# An antibody Fv against a bacterial DUF1330 protein

The starting design is an antibody Fv, a heavy and a light variable domain, for which the model finds no reliable way to sit on the target, a bacterial DUF1330 domain-containing protein. All structures and binding outcomes here are computed predictions, with nothing measured in the laboratory.

Target sequence: MKGYWIAQSDVKDEAGHALYVKAAVEYLKRQGAKTLVVYRGRYEVVEGAPRSRQLVQEFPDYETALAAYHSEEYREIRKLRADTADVDLVIVEGVAPLL

Starting design: VH: QVQLQQSGPGLVKPSGTLSLTCAVSGASIYEFGLWSWVRQSPGRGLEWIGGIDVFGNTTYSPSLKSRVTMSVDQPKNQFSLHLTSVTAADTAVYYCARKAEYKDYWGQGTLVTVSS VL: DIQLTQSPSSLSVSVGDRVTITCRASQAIYNYLAWYQQKPGKAPKLLLYATSNLQSGVPSRFSGSGSGTDFTLTISSLQPEDFATYYCQHYSYEYFFGGGTKVEIK

Structure prediction before any mutation:
Amino acid sequence: MKGYWIAQSDVKDEAGHALYVKAAVEYLKRQGAKTLVVYRGRYEVVEGAPRSRQLVQEFPDYETALAAYHSEEYREIRKLRADTADVDLVIVEGVAPLL
Amino acid sequence: QVQLQQSGPGLVKPSGTLSLTCAVSGASIYEFGLWSWVRQSPGRGLEWIGGIDVFGNTTYSPSLKSRVTMSVDQPKNQFSLHLTSVTAADTAVYYCARKAEYKDYWGQGTLVTVSS
Amino acid sequence: DIQLTQSPSSLSVSVGDRVTITCRASQAIYNYLAWYQQKPGKAPKLLLYATSNLQSGVPSRFSGSGSGTDFTLTISSLQPEDFATYYCQHYSYEYFFGGGTKVEIK
């Protein structure tokens, strides 16, 4: 079963946040992540007050998704966004594909 | 000050490849948005060609997608357009742009003429 | 596959006139519609995004409205610097421009 990072963010400092994005894009590629949703597509807020940017990354499995977040390398990368964005991030296991 | 500076040949032979590069200064190519190419000829208004995002996802105009490729050179902070099998109908002013919902940056425009 | 039809294709108007330009989408596009102004020899300039939001530095005489498939750009009192061509644009993962509306001096 695949693993997923599901993130919502509000970026406060676009120029500063680009430093995080540079490091994160290269790191996530090495972890086998594929981008399924990047926040430039259409969306509609139908209920609640979600943050303005939606991102979904798919990993080969749940353990890979967890390890990617908890690694020392990502801990250092995450510091680059500490003051540039407010982020909600959840890591979840997917379901088996229907046959 | 964000600047998008275009470069590339202004003359391309029929059946050749049109190649343009857009260099970004004052901002990082890792800012989110769609790094895009748009063209305009005298008898046709603005025509979106396609774009590439920071993750490398490309989206191309349906009418051009069989002839178009785009790329990002992350170390050089640049993105590029390649349009193959050109004809006189591809003669236009070509613009690069970074497009996000609330903010655009545009290059200066490059006239590309397809002629023998 | 979204097509944008602008009308009229051109207008002959005088300074001080109220100008209304329409843009019709071939299918519903929610509010993901922008308006651009272009003067000869220059890159397009973003005027409005998300149907009605003015870009920073754009005069308040420009306004936008609409929803679904029918959208309108209004210039409440045309100024000499507003003679230009105006384009609507739908933006999502793909971009589509309308055919343009040339606003010229009567």
């Amino acid at each position: 079963m695949k693993g997923y990072w599901i993130a919502q963010s509000d970026v406060k400092d676009e120029a500063g946040h680009a430093l995080y994005v540079k490091a994160a894009v290269e790191y996530l590629k090495r972890q086998g992540a594929k981008t399924l949703v990047v926040y430039r597509g259409r969306y509609e807020v139908v209920e609640g007050a979600p943050r303005s940017r939606q991102l979904v990354q798919e990993f080969p499995d749940y353990e890979t998704a967890l390890a990617a977040y908890h690694s020392e390398e990502y801990r250092e990368i995450r510091k680059l966004r500490a003051d540039t964005a407010d982020v909600d991030l959840v890591i979840v296991e997917g379901v088996a594909p229907l046959l | 000050q964000v600047q998008l500076q275009q470069s590339g040949p202004g003359l391309v032979k029929p059946s050749g490849t049109l190649s343009l590069t857009c260099a970004v200064s004052g901002a990082s190519i890792y800012e989110f948005g769609l790094w895009s190419w748009v063209r305009q000829s005298p008898g046709r208004g603005l025509e979106w060609i396609g774009g590439i995002d920071v993750f490398g996802n490309t989206t191309y105009s349906p009418s051009l997608k069989s002839r178009v490729t785009m790329s990002v050179d992350q170390p050089k902070n640049q993105f590029s357009l390649h349009l193959t099998s050109v004809t006189a109908a591809d003669t236009a002013v070509y613009y690069c742009a970074r497009k996000a919902e609330y903010k655009d940056y545009w290059g200066q425009g490059t006239l590309v003429t397809v002629s023998s | 596959d979204i097509q944008l039809t602008q009308s009229p294709s051109s207008l002959s108007v005088s300074v001080g006139d109220r100008v209304t330009i329409t843009c019709r989408a071939s299918q519903a596009i929610y509010n993901y519609l922008a308006w651009y102004q272009q003067k000869p020899g220059k890159a397009p300039k973003l005027l409005l995004y998300a149907t009605s939001n003015l870009q920073s530095g754009v005069p308040s005489r420009f306004s936008g409205s609409g929803s679904g498939t029918d959208f309108t750009l209004t210039i409440s009192s045309l100024q000499p610097e507003d003679f230009a061509t105006y384009y609507c644009q739908h933006y999502s993962y793909e971009y589509f421009f309308g055919g343009g509306t040339k606003v010229e001096i009567k």

Numbering runs sequentially along each chain, not by an antibody scheme. Binder residues are called heavy or light, and each trial mutates the running best.

## CDR-H1, CDR-H2 and CDR-L3

Trial 1 pairs heavy Asp53Glu in CDR-H2 with light Tyr93Glu in CDR-L3, and the design is predicted to bind worse. One mutation lengthens an acid and the other replaces a ring with a charge. With no reliable pose before or after, contacts cannot explain the loss.

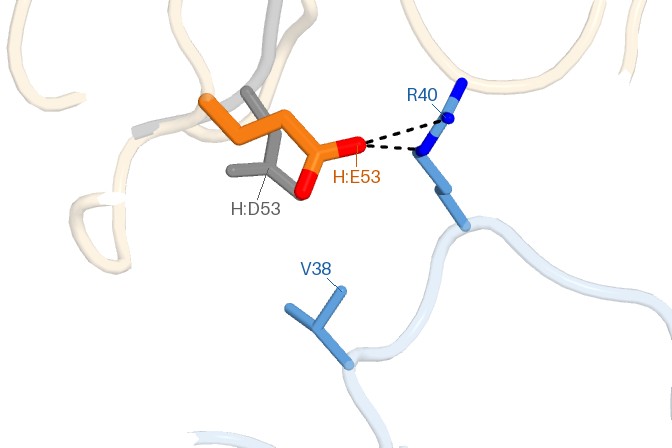
Heavy Asp53Glu near target Val38 and Arg40, with the old side chain in gray, the new in orange and target residues in blue. Only one of the repeated predictions is pictured each time, with dashes for its possible hydrogen bonds; a bond that most other predictions lack is treated as absent in the text.

Trial 2 combines heavy Leu34Ser in CDR-H1 with light Ser92Asp in CDR-L3, giving a poorer predicted binder. Both make the loops more polar, but the pose stays uncertain and their effects cannot be separated.

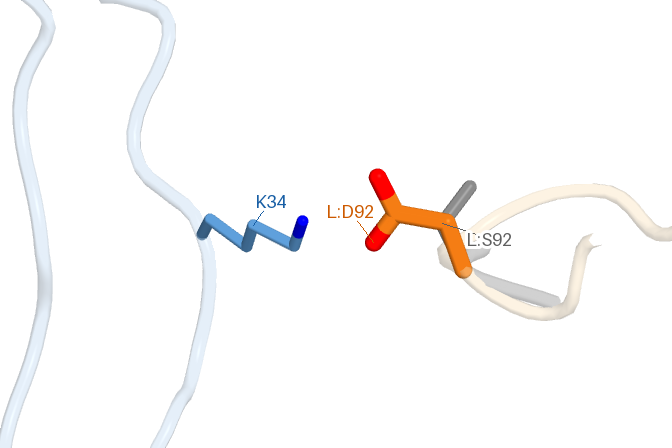
Light Ser92Asp near target Lys34, with the old binder overlaid on the new pose.

Trial 3 makes light Tyr93Gly alone, which is expected to reduce affinity. Glycine removes the ring and loosens the backbone. Either could matter, though there are no trustworthy contacts to consult.

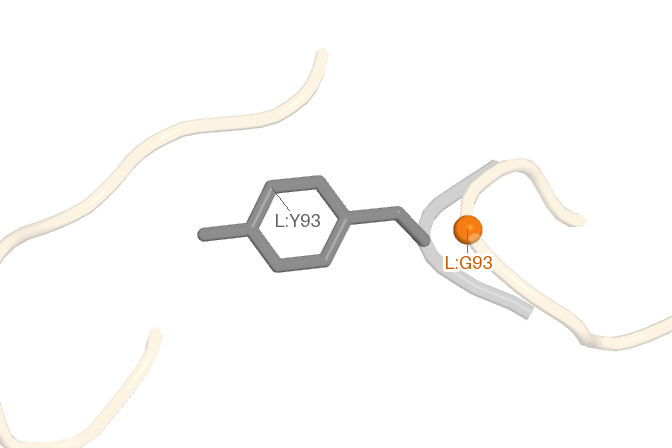
Light Tyr93Gly, with the old binder overlaid on the new pose and no target residue close enough to draw.

Trial 4 joins heavy Tyr30Leu in CDR-H1 to light Tyr93Gly, and predicted binding is worse. The pose remains unresolved. Since the glycine is unfavorable by itself, this says little about leucine.

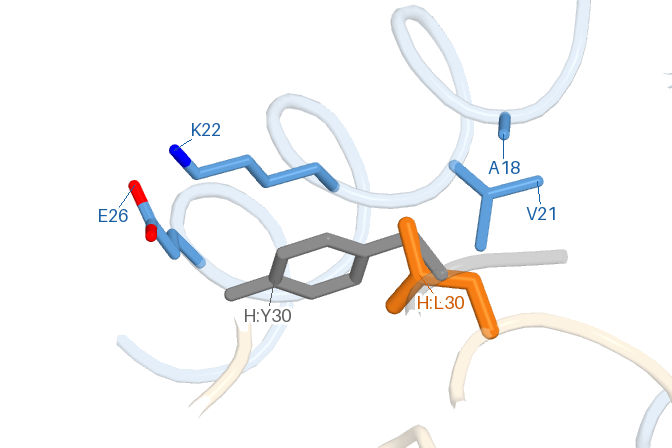
Heavy Tyr30Leu near target Ala18, Val21, Lys22 and Glu26.

Trial 5 tries heavy Tyr30Asn with heavy Phe55Leu in CDR-H2, and the result is a poorer predicted binder. Two aromatic rings go at once, and no dependable pose shows which matters.

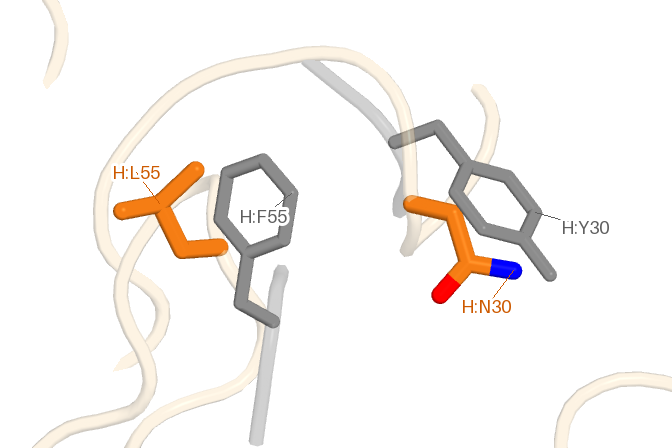
Heavy Phe55Leu and Tyr30Asn, with the old binder overlaid on the new pose and no target residue close enough to draw.

Trial 6 pairs heavy Tyr30Phe with heavy Gly56Glu in CDR-H2, and the modelled interface improves. The Fv now takes a definite position. Heavy Phe30 lies against Ala18, Val21 and Lys22 on a target helix, while heavy Glu56 forms a salt bridge with target Lys29. A ring without a hydroxyl plausibly suits those small hydrophobic residues and the lysine's hydrocarbon stem, but the credit belongs to the pair. Both mutations carry forward into the running best.

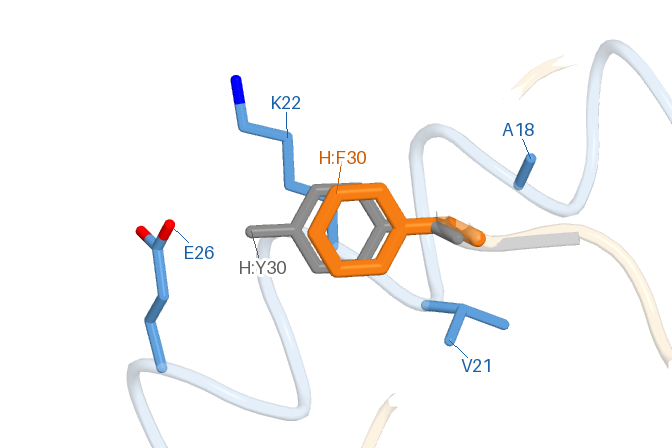
Heavy Tyr30Phe near target Ala18, Val21, Lys22 and Glu26.

## The heavy-chain loops along the helix and strand

Trial 7 combines heavy Phe30Trp with light Tyr32Gly in CDR-L1, and the design is predicted to bind worse. In the running best, heavy Phe30 covers the helix, while light Tyr32 rests on target Arg42 and hydrogen-bonds to the backbone of target Tyr43. The variant has no reliable pose. Tryptophan may be too bulky, but losing the tyrosine could be enough.

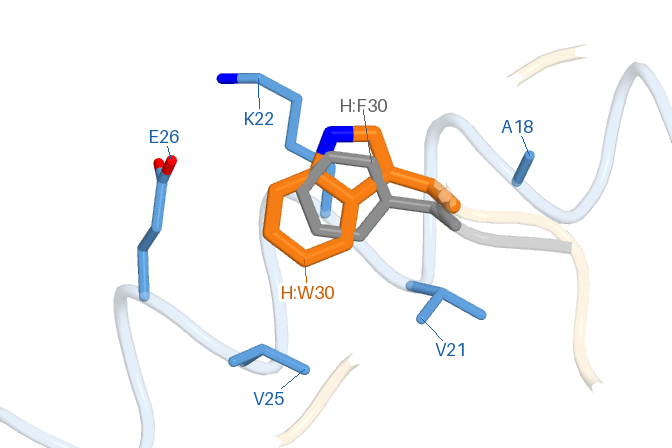
Heavy Phe30Trp near target Ala18, Val21, Lys22, Val25 and Glu26.

Trial 8 makes heavy Ser28Trp and Leu34Gln, both in CDR-H1, and the modelled interface deteriorates sharply. Heavy Ser28 only grazes target Ala18, and heavy Leu34 leans on target Arg40. After mutation the placement is uncertain. Crowding at the helix or loss of a nonpolar surface against the arginine could be responsible.

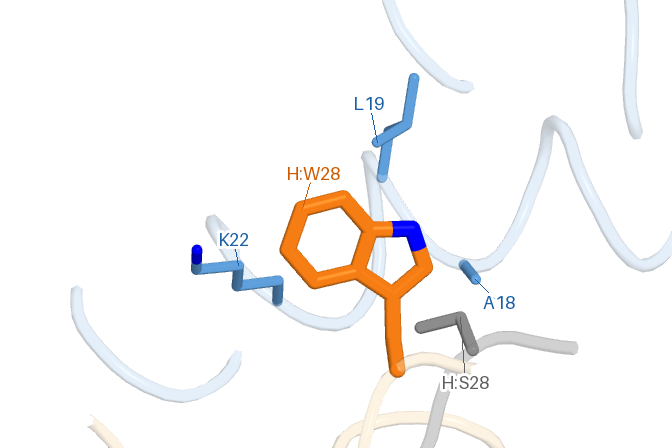
Heavy Ser28Trp near target Ala18, Leu19 and Lys22.

Trial 9 makes heavy Asn57Arg in CDR-H2, and predicted binding is essentially unchanged. The asparagine brushes target Thr35, Val38 and Arg40, whereas the arginine hydrogen-bonds to the backbone of target Thr35. An exposed hydrogen bond competes with water, which may explain why it adds so little. The running best keeps asparagine.

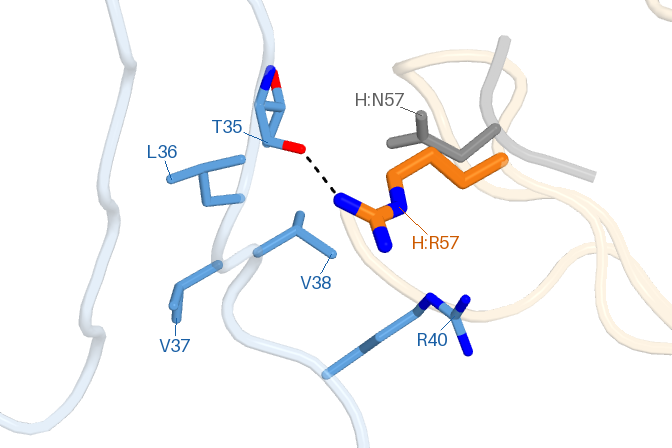
Heavy Asn57Arg near target Thr35, Leu36, Val37, Val38 and Arg40.

## The light chain at target Arg42

Trial 10 makes light Ser92Thr, which is expected to reduce affinity greatly. The serine sits against target Arg42, and with threonine the model cannot place the Fv reliably. Threonine adds only a methyl group, but its branch lies next to the backbone, so it may crowd a tight spot or reshape CDR-L3.

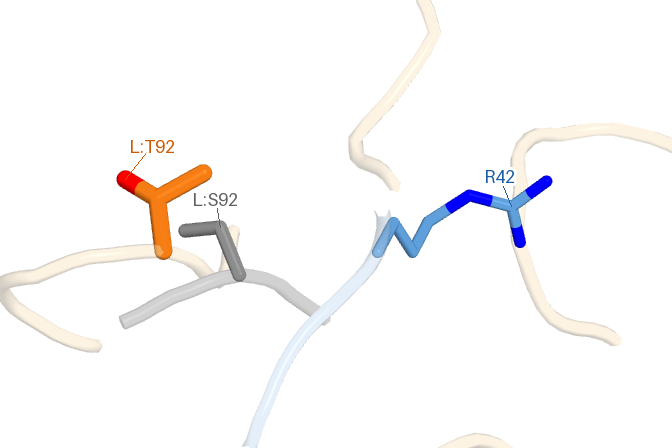
Light Ser92Thr near target Arg42.

Trial 11 pairs light Tyr32Ile with light His90Glu in CDR-L3, giving a much poorer predicted binder. Light His90 has only glancing contact with target Arg42, and an acid near that arginine might seem attractive. However, isoleucine supplies neither the tyrosine's flat face nor its hydroxyl. The pose becomes unreliable, and neither mutation can be singled out.

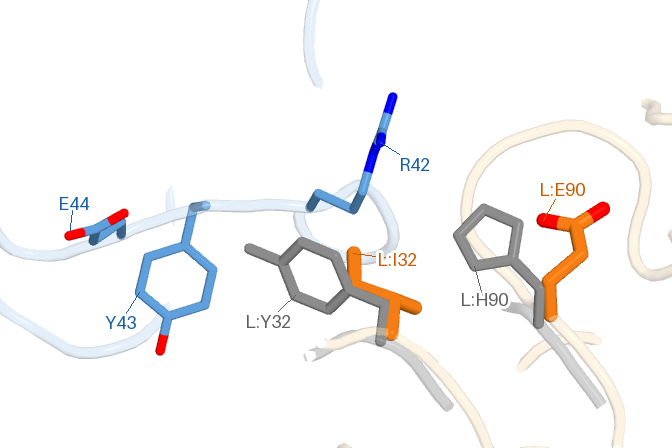
Light Tyr32Ile and His90Glu near target Arg42, Tyr43 and Glu44, with the variant overlaid on the earlier pose.

Trial 12 combines heavy Phe55Arg with light Tyr32Ala, and the design is predicted to bind far worse. Heavy Phe55 lies against target Val25 and Val38, nonpolar neighbours that offer a charge no partner. Alanine meanwhile removes the light-chain ring from target Arg42. No dependable pose remains.

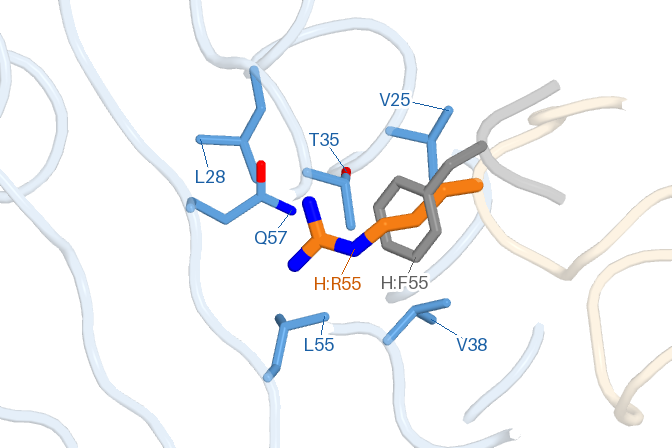
Heavy Phe55Arg near target Val25, Leu28, Thr35, Val38, Leu55 and Gln57, with the variant overlaid on the earlier pose.

## CDR-H1 and CDR-L1 on either side of the site

Trial 13 makes heavy Phe30Gln, and the modelled interface deteriorates markedly. The ring's contacts with target Ala18, Val21 and Lys22 give way to an uncertain pose. This single mutation suggests that the helix needs a hydrophobic partner, which a flexible amide cannot provide.

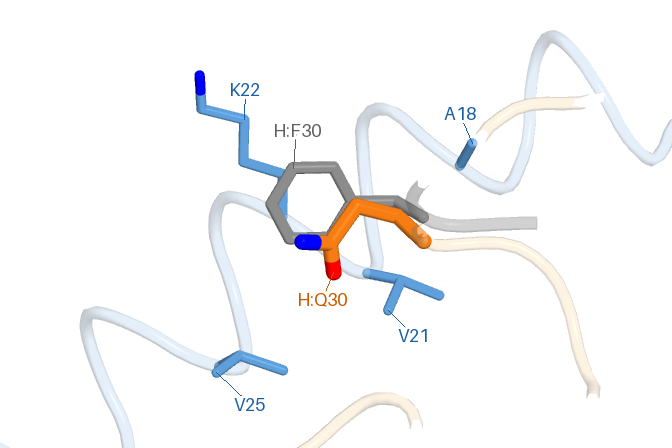
Heavy Phe30Gln near target Ala18, Val21, Lys22 and Val25.

Trial 14 makes light Tyr32Ala alone, yielding a poorer predicted binder. A methyl group can reproduce neither the packing on target Arg42 nor the hydrogen bond to target Tyr43, and the pose is no longer secure. The loss is smaller than in trial 12, suggesting that heavy Phe55Arg does additional harm there.

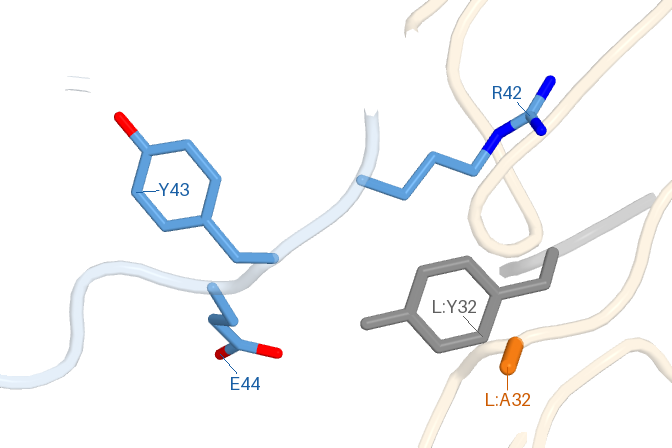
Light Tyr32Ala near target Arg42, Tyr43 and Glu44.

Trial 15 makes heavy Ser28His, and predicted binding is much worse. The serine's faint contact with target Ala18 is replaced by an unreliable pose. As with tryptophan in trial 8, a ring may not fit here: a residue that contributes little contact can still need to be small.

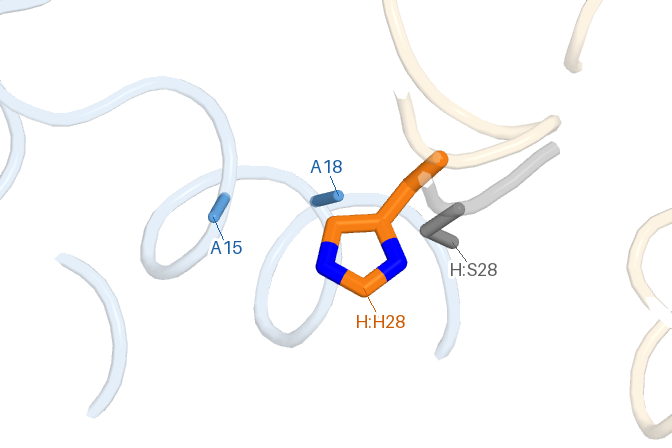
Heavy Ser28His near target Ala15 and Ala18.

## CDR-H2 and its neighbours around target Arg40

Trial 16 pairs heavy Phe30Gln with heavy Asp53Tyr, and the combination is expected to reduce affinity severely. It gives up both the ring on the helix and the aspartate, which packs against target Arg40 and forms a salt bridge with it. The pose is uncertain. Since the glutamine alone causes a large loss, the tyrosine cannot be judged.

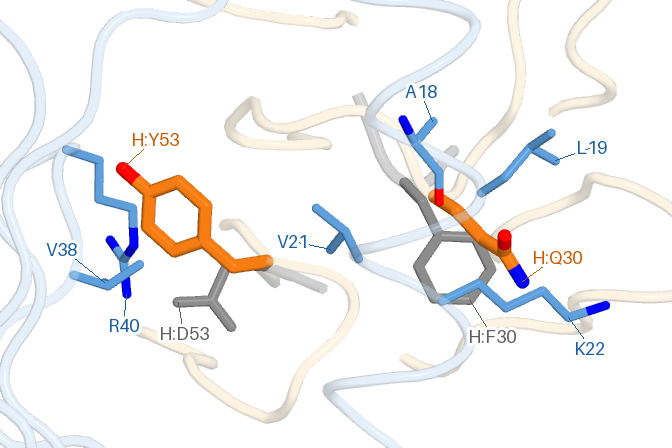
Heavy Phe30Gln and Asp53Tyr near target Ala18, Leu19, Val21, Lys22, Val38 and Arg40, with the variant overlaid on the earlier pose.

Trial 17 makes heavy Asp53Phe, and the design is predicted to bind far better. In place of the salt bridge to target Arg40, the ring spreads across target Val38, Tyr39 and Arg40. Heavy Phe55 gains contact with target Val21 and Ala24, and heavy Glu31 meets target Ala15 while escaping the nearby like charge of target Glu14. Heavy Glu56 loses its bridge to target Lys29.

Broader hydrophobic packing and less repulsion apparently outweigh two lost salt bridges. An arginine offers a hydrocarbon stem and a flat face as well as a charge, so its partner need not be an acid. This becomes the running best.

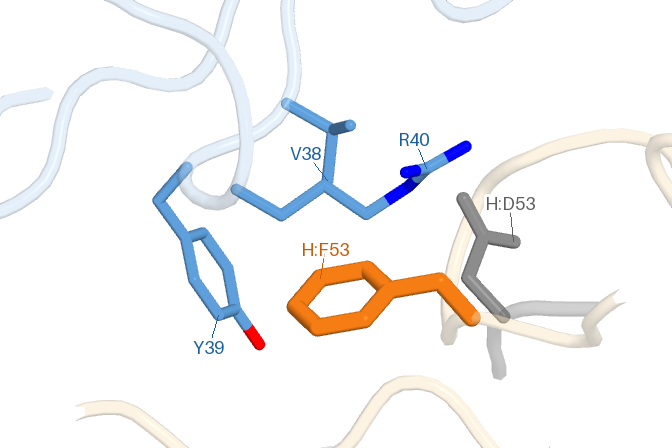
Heavy Asp53Phe near target Val38, Tyr39 and Arg40.

Trial 18 combines heavy Asn57Asp with heavy Tyr102Lys in CDR-H3, and the modelled interface improves. Neither position holds a steady target contact before or after, but heavy Glu101 gains a salt bridge with target Arg53. The neighbouring lysine may reposition CDR-H3, or the aspartate may suit this arginine-rich surface at a distance. Their shares are unknown, and both are kept.

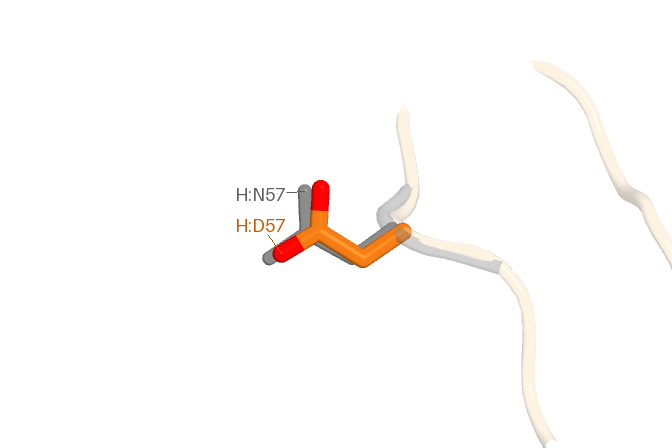
Heavy Asn57Asp, with no target residue close enough to draw.

## The whole interface

The best design overall carries heavy Tyr30Phe, Asp53Phe, Gly56Glu, Asn57Asp and Tyr102Lys, with the light chain unchanged. It has a confidently modelled interface and is a far better predicted binder than the start.

Final design: VH: QVQLQQSGPGLVKPSGTLSLTCAVSGASIFEFGLWSWVRQSPGRGLEWIGGIFVFEDTTYSPSLKSRVTMSVDQPKNQFSLHLTSVTAADTAVYYCARKAEKKDYWGQGTLVTVSS VL: DIQLTQSPSSLSVSVGDRVTITCRASQAIYNYLAWYQQKPGKAPKLLLYATSNLQSGVPSRFSGSGSGTDFTLTISSLQPEDFATYYCQHYSYEYFFGGGTKVEIK

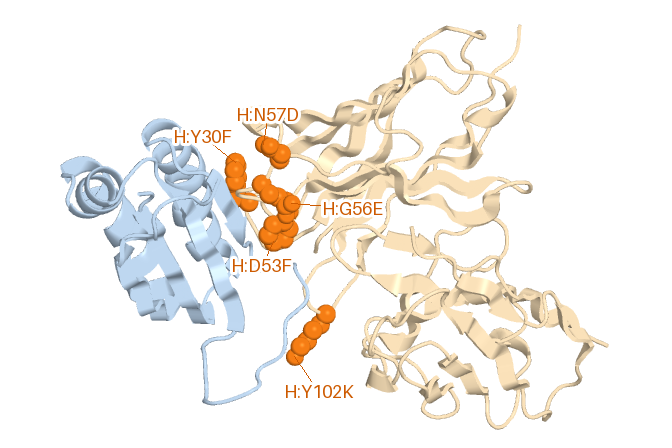
The final complex, with the target in pale blue, the binder in pale orange and side chains that differ from the start as orange spheres.

The predictions favor an aromatic core of heavy-chain phenylalanines. Heavy Phe30 covers the helix at target Ala18, Val21 and Lys22, and heavy Phe53 covers the target loop from Val38 to Arg40. Heavy Phe55 spans helix and loop, also reaching target Leu55. Heavy Phe32, never varied, packs against target Tyr39, Arg40 and Arg53.

Around that core, the favored design pairs heavy Glu56 with target Arg40 and heavy Glu101 with target Arg53. On the light chain, the predictions favor Tyr32 and a small Ser92 against target Arg42, along with Tyr93, which packs and hydrogen-bonds along the target's Val38 to Gly41 stretch.

They disfavor polar or charged replacements for heavy Phe30 and probably Phe55, bulk at heavy position 28, branching at light position 92, and removal of either light-chain tyrosine. Above all, they favor close-fitting rings on the target's nonpolar surface, even at the cost of a salt bridge.